# Reviewing a nanobody interface with a LytTR family protein

The site on this LytTR family DNA-binding domain-containing protein from Lactobacillaceae posed a mixed chemical problem. Leucines from a helix, a strand and loops lay among charged side chains and exposed backbone, so a binder had to cover greasy surface while accommodating its polar neighbors. Every structure and binding outcome described here was computed, with nothing measured.

Target sequence: MYVEEIIKVEVEKTELSFYTTNSVIKTNGRLYQILEKLNNDFVQVSKHGIINLNYLESLEAGFTGNMIAKLDFKQKTDVSRRYLPELEKKLGL

Starting nanobody: QVQLVESGGGLVQAGGSLRLSCAASGFTRRIFSLAWYRQAPGKEREWVAAIEPIVSEIKYADSVKGRFTISRDNAKNTVYLQMNSLKPEDTAVYYCYVKTTREYWGQGTQVTVSA

Structure prediction before any mutation:
């Protein structure tokens, strides 16, 4: 698995799901450990999610005032209010 | 290799118009922002206008609203700044700027507005 193929990483309990351009790869681990190993193209957007900014298509308002990150390959994930400022900073917004 | 090449600068009388172009090439990353900045002699570089595709916004500095228009031709990968009703205080070097996961600056093009 090449890092440039990773679209997003999501965690449920201790199961990490790496969504790539080809497949979903599952492994055990902690989200912060993965974030430490990834390059600066990745940003945490919620307690459960990291996105690759190179696949970010748009940032849109959600139902409850949260933002939704729409990604390439029909992927999406929530952006929580706590994590939105760092995402905006990396986007130069 | 990423390149940004500005053109269209020059000398113009107050009240006149200029159109700046920025030819962008070699970009393979998602573009977050396309912008123009300017720097007058002895002053800090200041933001002028931006297209922000990620949030579907176009924004202008207050000093240029209603006079300048930023636009983009995606087929030619070119960004434009149409500058109307030019004033002497618009005199500056104008820089094209592209934000991806990295930042890219053009070489600048001089705009001089005479009274």
């Amino acid at each position: 698995m090449y890092v440039e193929e990773i679209i997003k990483v999501e965690v449920e309990k201790t199961e990490l799901s790496f969504y790539t351009t080809n497949s979903v790869i599952k492994t055990n681990g902690r989200l912060y450990q993965i974030l430490e190993k990834l390059n600066n193209d990745f940003v945490q957007v919620s307690k459960h999610g990291i996105i690759n900014l190179n696949y970010l298509e748009s940032l849109e308002a959600g139902f409850t005032g949260n933002m939704i990150a729409k990604l390439d390959f029909k992927q999406k994930t929530d952006v929580s209010r706590r994590y939105l400022p760092e995402l905006e900073k990396k986007l130069g917004l | 290799q990423v390149q940004l090449v500005e053109s269209g600068g020059g000398l113009v009388q107050a009240g006149g118009s200029l159109r700046l172009s920025c030819a962008a090439s070699g970009f393979t990353r998602r573009i977050f922002s396309l912008a123009w900045y300017r720097q007058a002699p002895g002053k800090e570089r200041e933001w002028v206008a931006a297209i922000e595709p990620i949030v579907s916004e176009i924004k202008y500095a207050d000093s240029v609203k209603g006079r300048f228009t930023i636009s983009r031709d995606n087929a030619k990968n070119t960004v434009y700044l149409q500058m109307n009703s030019l004033k002497p205080e618009d005199t500056a070097v104008y820089y094209c700027y592209v934000k991806t996961t990295r930042e890219y600056w053009g070489q600048g093009t001089q705009v001089t507005v005479s009274a």

Numbering runs sequentially along each chain and follows no antibody scheme. Each candidate made a change to the nanobody and was compared with the baseline, the best design up to that point.

## 1. F32->T

Changing F32->T in CDR1 gave a candidate that greatly underperformed the starting design in silico. The phenylalanine had rested against target L53 and L91, and with threonine no reliable complex was predicted. The small, polar side chain probably left those leucines uncovered.

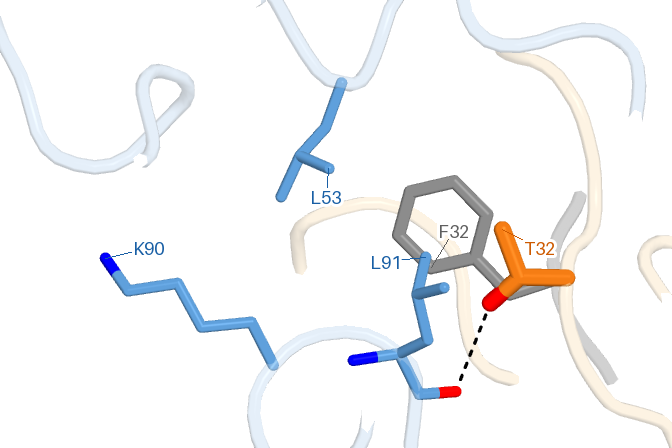
F32->T is shown with the old side chain in gray, the new one in orange and target L53, K90 and L91 in blue. Dashes in these pictures mark polar contacts in a single prediction; the description keeps to bonds found in a majority of the models.

## 2. T100->E

T100->E in CDR3 underperformed by a wide margin in silico. The threonine had only grazed target K90, yet glutamate, which might have paired with that lysine, left the binder's placement uncertain. So slight a contact did not explain the loss.

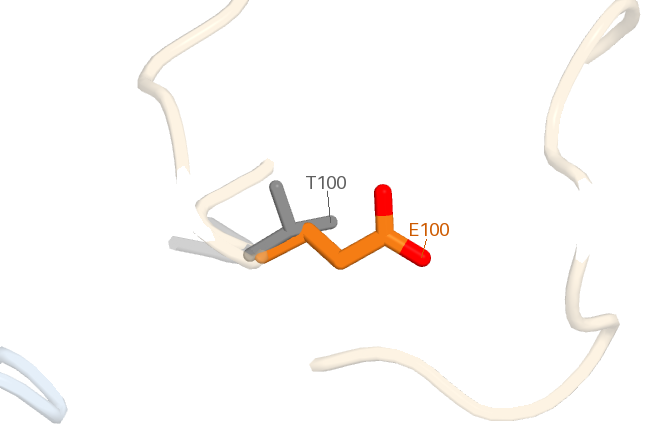
T100->E is overlaid on the baseline pose, with no target residue near enough to draw.

## 3. F32->V

With F32->V, the nanobody heavily underperformed in silico. Valine kept the position nonpolar, but no dependable pose emerged. Greasiness alone seemed insufficient without the ring's reach toward target L53 and L91.

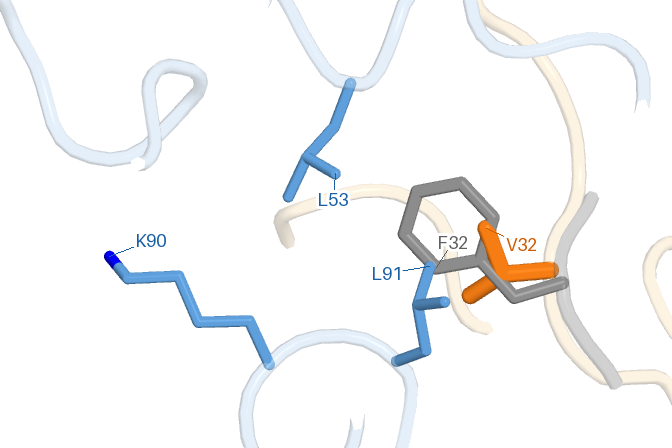
F32->V appears beside target L53, K90 and L91.

## 4. R29->Y

The CDR1 change R29->Y underperformed severely in silico. Arginine had formed a salt bridge with target D41 and a hydrogen bond to target N54. The tyrosine variant could not be placed with confidence, plausibly because a neutral ring could not replace the charge pair.

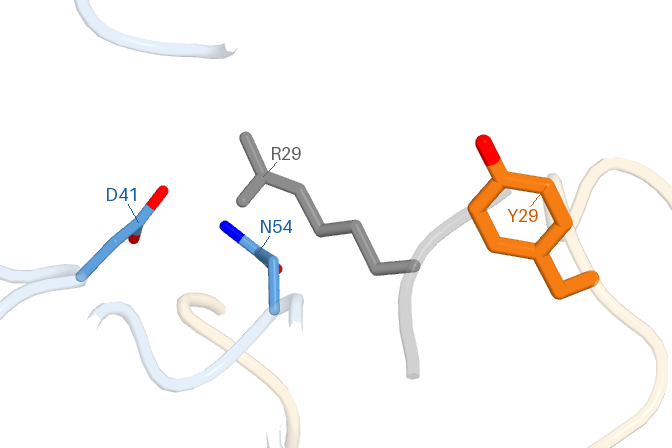
R29->Y is laid onto the baseline pose near target D41 and N54.

## 5. V55->F

In CDR2, V55->F markedly underperformed the baseline in silico. Valine had nestled against target L59 and L93, whereas phenylalanine yielded no trustworthy arrangement. The ring may have been too bulky for that space.

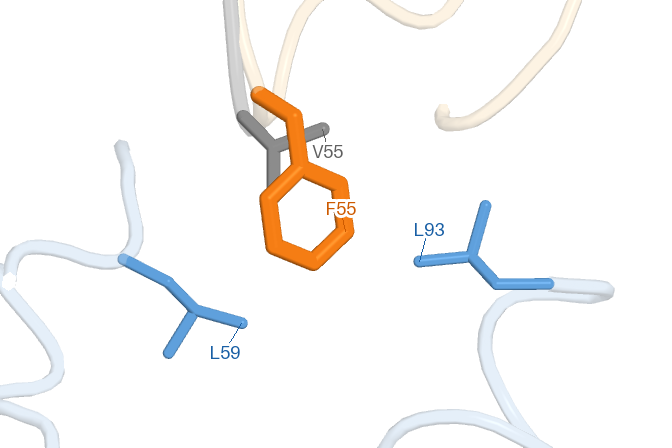
V55->F is drawn with target L59 and L93.

## 6. R30->F

R30->F in CDR1 underperformed badly in silico. Arginine had lain against target L56, hydrogen-bonded to its backbone and formed a salt bridge with target D72. Phenylalanine could supply neither polar interaction, a likely reason the predicted complex became unreliable.

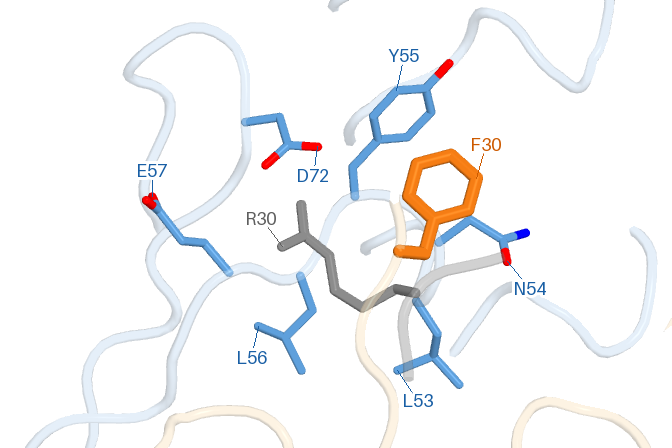
R30->F is superimposed on the baseline pose beside target L56, E57 and D72.

## 7. R30->Y

The candidate carrying R30->Y also greatly underperformed in silico, and its pose was unresolved. Tyrosine offered a hydrogen-bond donor, but a hydroxyl on a rigid ring apparently could not serve target D72 and the L56 backbone as arginine had.

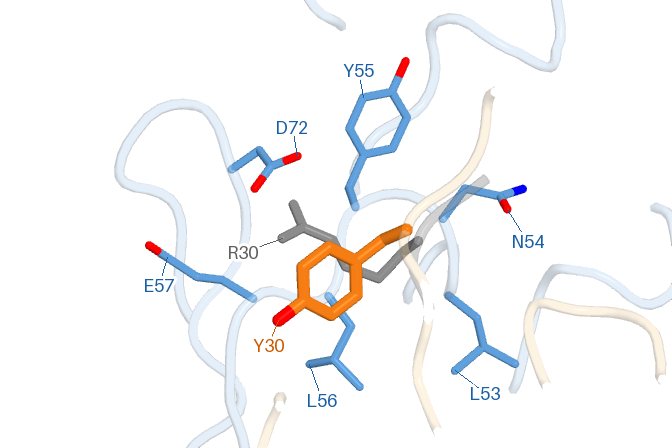
R30->Y is set on the baseline pose near target L56, E57 and D72.

## 8. R29->L

R29->L led to a large underperformance in silico, with no convincing placement on the target. Leucine resembled arginine's hydrocarbon stem but had nothing to offer target D41 or N54, suggesting that the polar tip mattered.

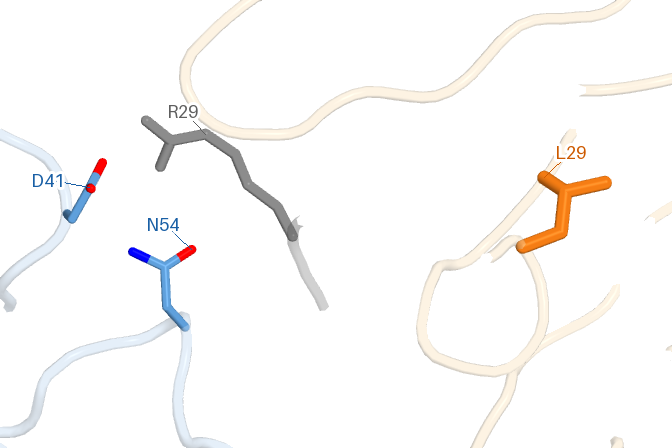
R29->L is overlaid on the baseline pose with target D41 and N54.

## 9. T100->Y

With T100->Y, the candidate underperformed sharply in silico and had no well-defined pose. Threonine's marginal contact with target K90 again offered little explanation. Since glutamate had fared similarly, threonine may have helped to shape CDR3.

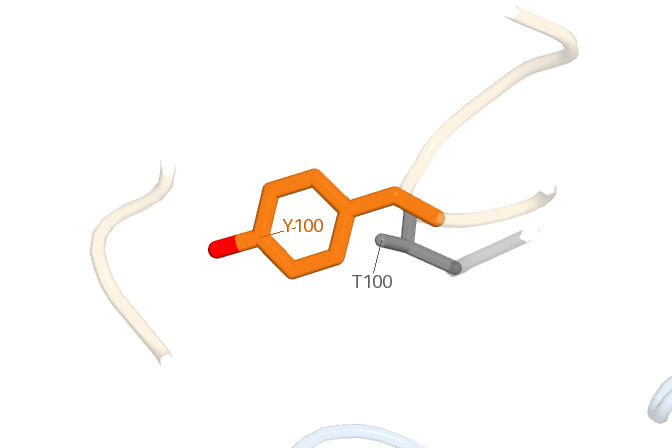
T100->Y is placed on the baseline pose, with no target residue within drawing range.

## 10. V55->E

V55->E substantially underperformed in silico, leaving the binding geometry in doubt. It introduced a carboxylate where valine had met target L59 and L93, and burying charge against leucines was probably costly. Together with the phenylalanine result, this pointed to a compact, nonpolar side chain.

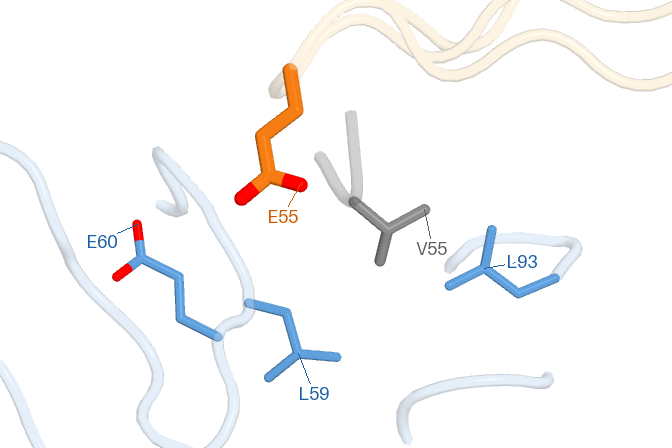
V55->E is laid onto the baseline pose beside target L59, E60 and L93.

## 11. F32->Y

F32->Y underperformed the baseline by a long way in silico. Tyrosine retained the ring that had touched target L53 and L91, yet the prediction gave no secure pose. Its hydroxyl may have lacked room or a hydrogen-bond partner.

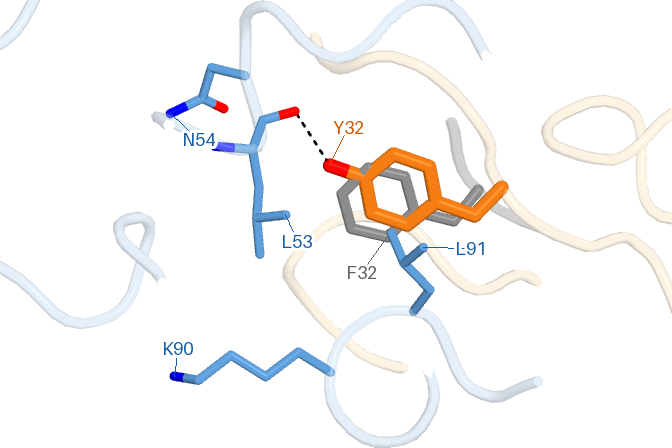
F32->Y is shown among target L53, N54, K90 and L91.

## 12. R30->G

After R30->G, the design underperformed steeply in silico and could not be reliably positioned. Glycine removed the side chain that had reached target L56 and D72, and its flexibility may also have loosened CDR1.

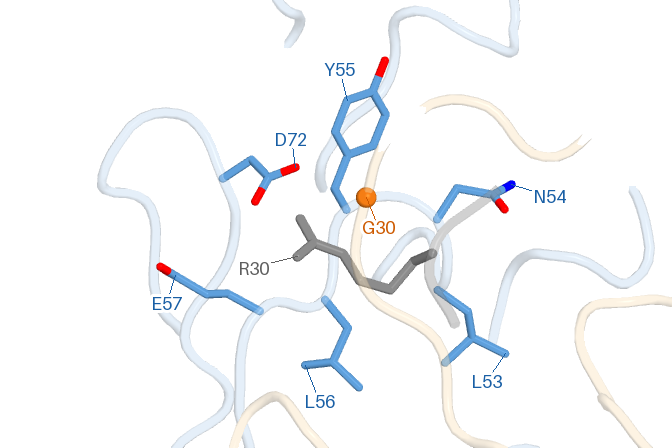
R30->G is superimposed on the baseline pose near target L56, E57 and D72.

## 13. R29->Q

The R29->Q candidate strongly underperformed in silico, with no credible complex. Glutamine could in principle hydrogen-bond to target N54, but could not form a salt bridge with target D41. Lost positive charge was a plausible cause shared with tyrosine and leucine.

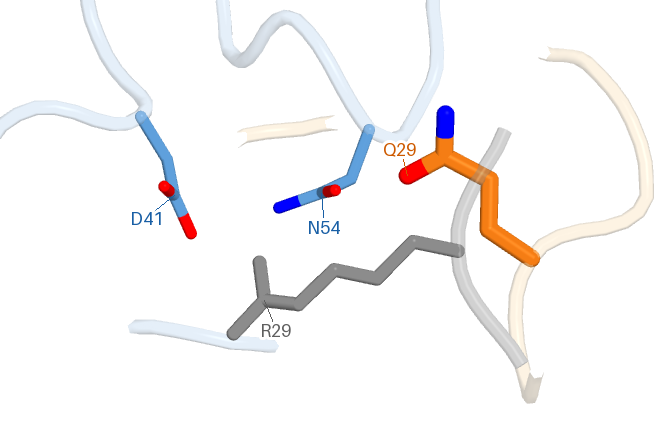
R29->Q is set on the baseline pose beside target D41 and N54.

## 14. F32->N

F32->N underperformed drastically in silico, and the pose was indeterminate. A small amide was presumably a poor partner for target L53 and L91. Alongside threonine, valine and tyrosine, it suggested that the patch needed both size and a wholly nonpolar surface.

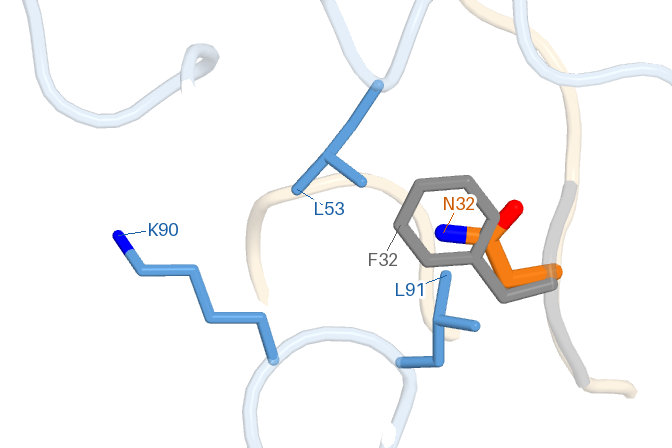
F32->N appears with target L53, K90 and L91.

## 15. E52->N

E52->N in CDR2 outperformed the starting design in silico. Both side chains lay against target L93, so that contact alone did not explain the gain. Removing a negative charge beside this leucine, the last residue of the modelled chain, may have eased burial or reduced repulsion from the terminal carboxylate. This candidate became the baseline.

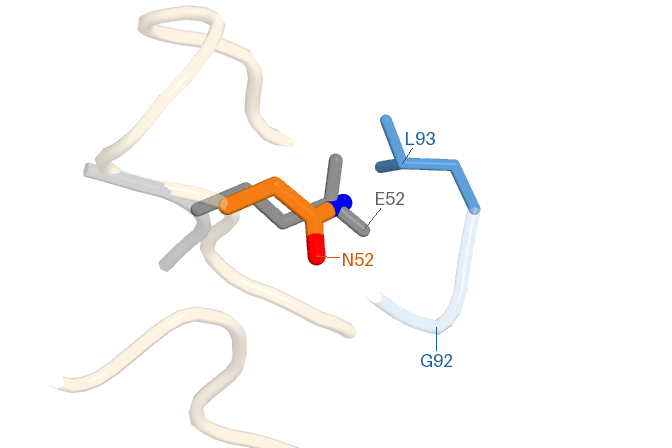
E52->N is drawn beside target G92 and L93.

## 16. R30->K

Made on the baseline carrying N52, R30->K greatly underperformed in silico. Lysine kept the salt bridge to target D72 and added one to target E57, but lost the packing and backbone hydrogen bond at target L56. Positive charge alone therefore seemed inadequate, and arginine's broad, hydrogen-bonding head was probably needed too.

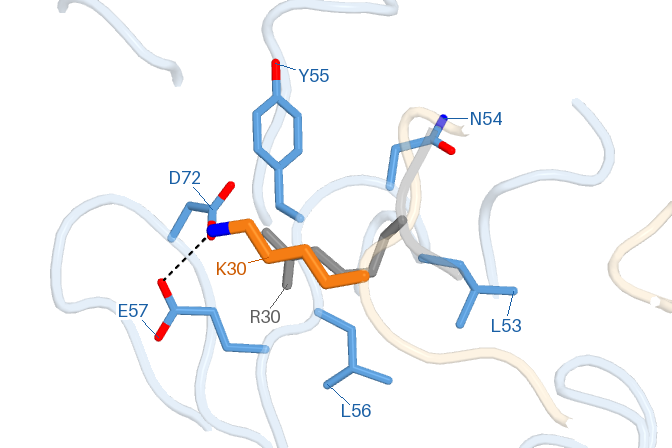
R30->K is shown near target L56, E57 and D72.

## 17. I54->F

The CDR2 change I54->F underperformed heavily in silico. Isoleucine had fitted against target L56, S58, L59 and L91, while its backbone hydrogen-bonded to that of L59. Phenylalanine gave no dependable pose, perhaps because its ring pushed the backbones apart.

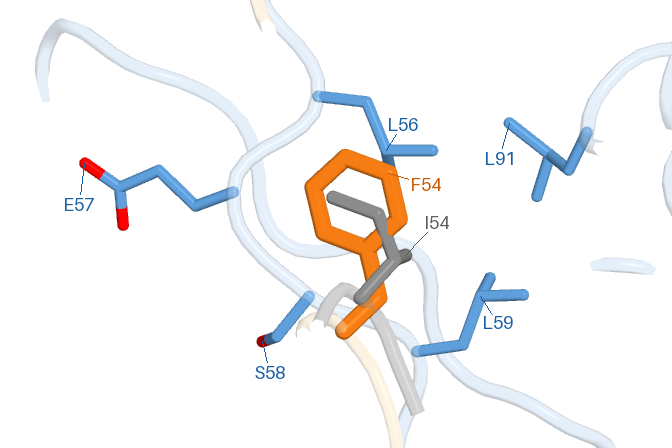
I54->F appears among target L56, E57, S58, L59 and L91.

## 18. R30->E

With R30->E, the candidate underperformed severely in silico and its placement was uncertain. Reversing the charge probably turned attraction to target D72 into repulsion, and glutamate could not donate a side-chain hydrogen bond to the backbone of target L56.

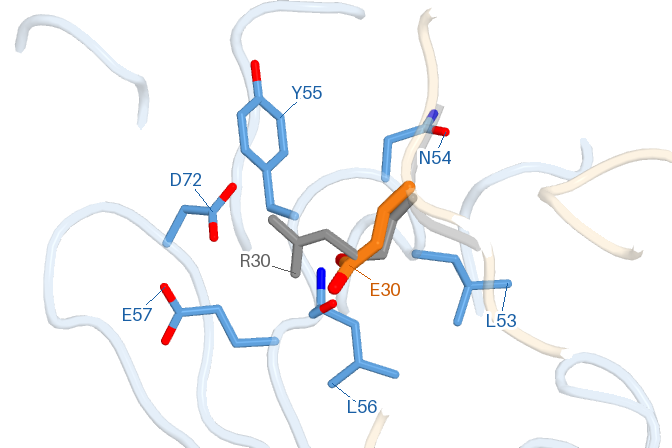
R30->E is overlaid on the baseline pose with target L56, E57 and D72.

## 19. K99->L

K99->L in CDR3 outperformed the baseline in silico and was kept. Lysine had touched target K90, L91 and G92, whereas leucine met only L91. Elsewhere, binder N52 gained a hydrogen bond to the backbone of target L91, and binder T101 lost its contact with target L53. The benefit may have come from leucine pairing with leucine, less positive charge near target K90, or the new hydrogen bond.

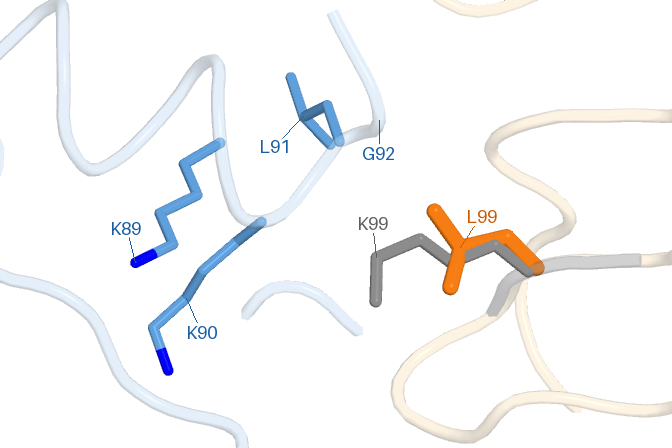
K99->L is drawn with target K89, K90, L91 and G92.

## The resulting design and the target's preferences

The best design combined E52->N and K99->L. It far outperformed the start in silico, and its interface was predicted with confidence.

Final sequence: QVQLVESGGGLVQAGGSLRLSCAASGFTRRIFSLAWYRQAPGKEREWVAAINPIVSEIKYADSVKGRFTISRDNAKNTVYLQMNSLKPEDTAVYYCYVLTTREYWGQGTQVTVSA

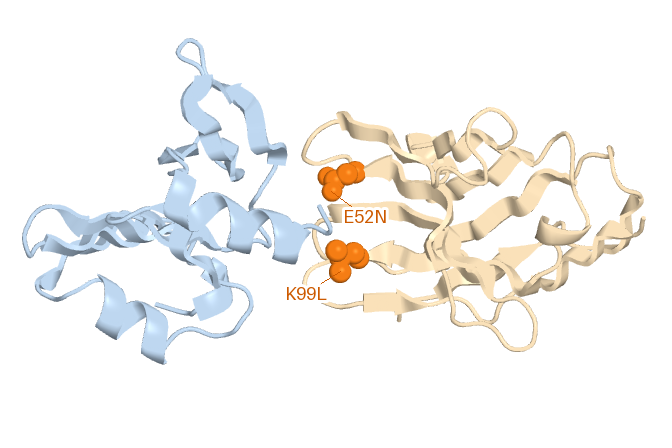
The final complex shows the target in pale blue and the binder in pale orange, with the side chains from E52->N and K99->L as orange spheres.

The predictions favored a closely fitted nonpolar surface supported by arginines. Binder R29 paired with target D41 and N54, while binder R30 engaged target D72 and the L56 backbone and lay along target N54, L56 and E57. The target's leucines were best served by phenylalanine at binder position 32, isoleucine at 54 with its backbone bond to target L59, compact valine at 55 and leucine at 99. Neutral asparagine suited binder position 52, and binder T101 rested against target D41.

The predictions argued against replacing either arginine, even with lysine at 30, and against shrinking or hydroxylating binder F32. They also disfavored phenylalanine at binder positions 54 and 55, glutamate at 52 and 55, and lysine at 99. Binder T100 was best left alone despite its faint contact, a reminder that a residue at the edge of an interface need not be free to change.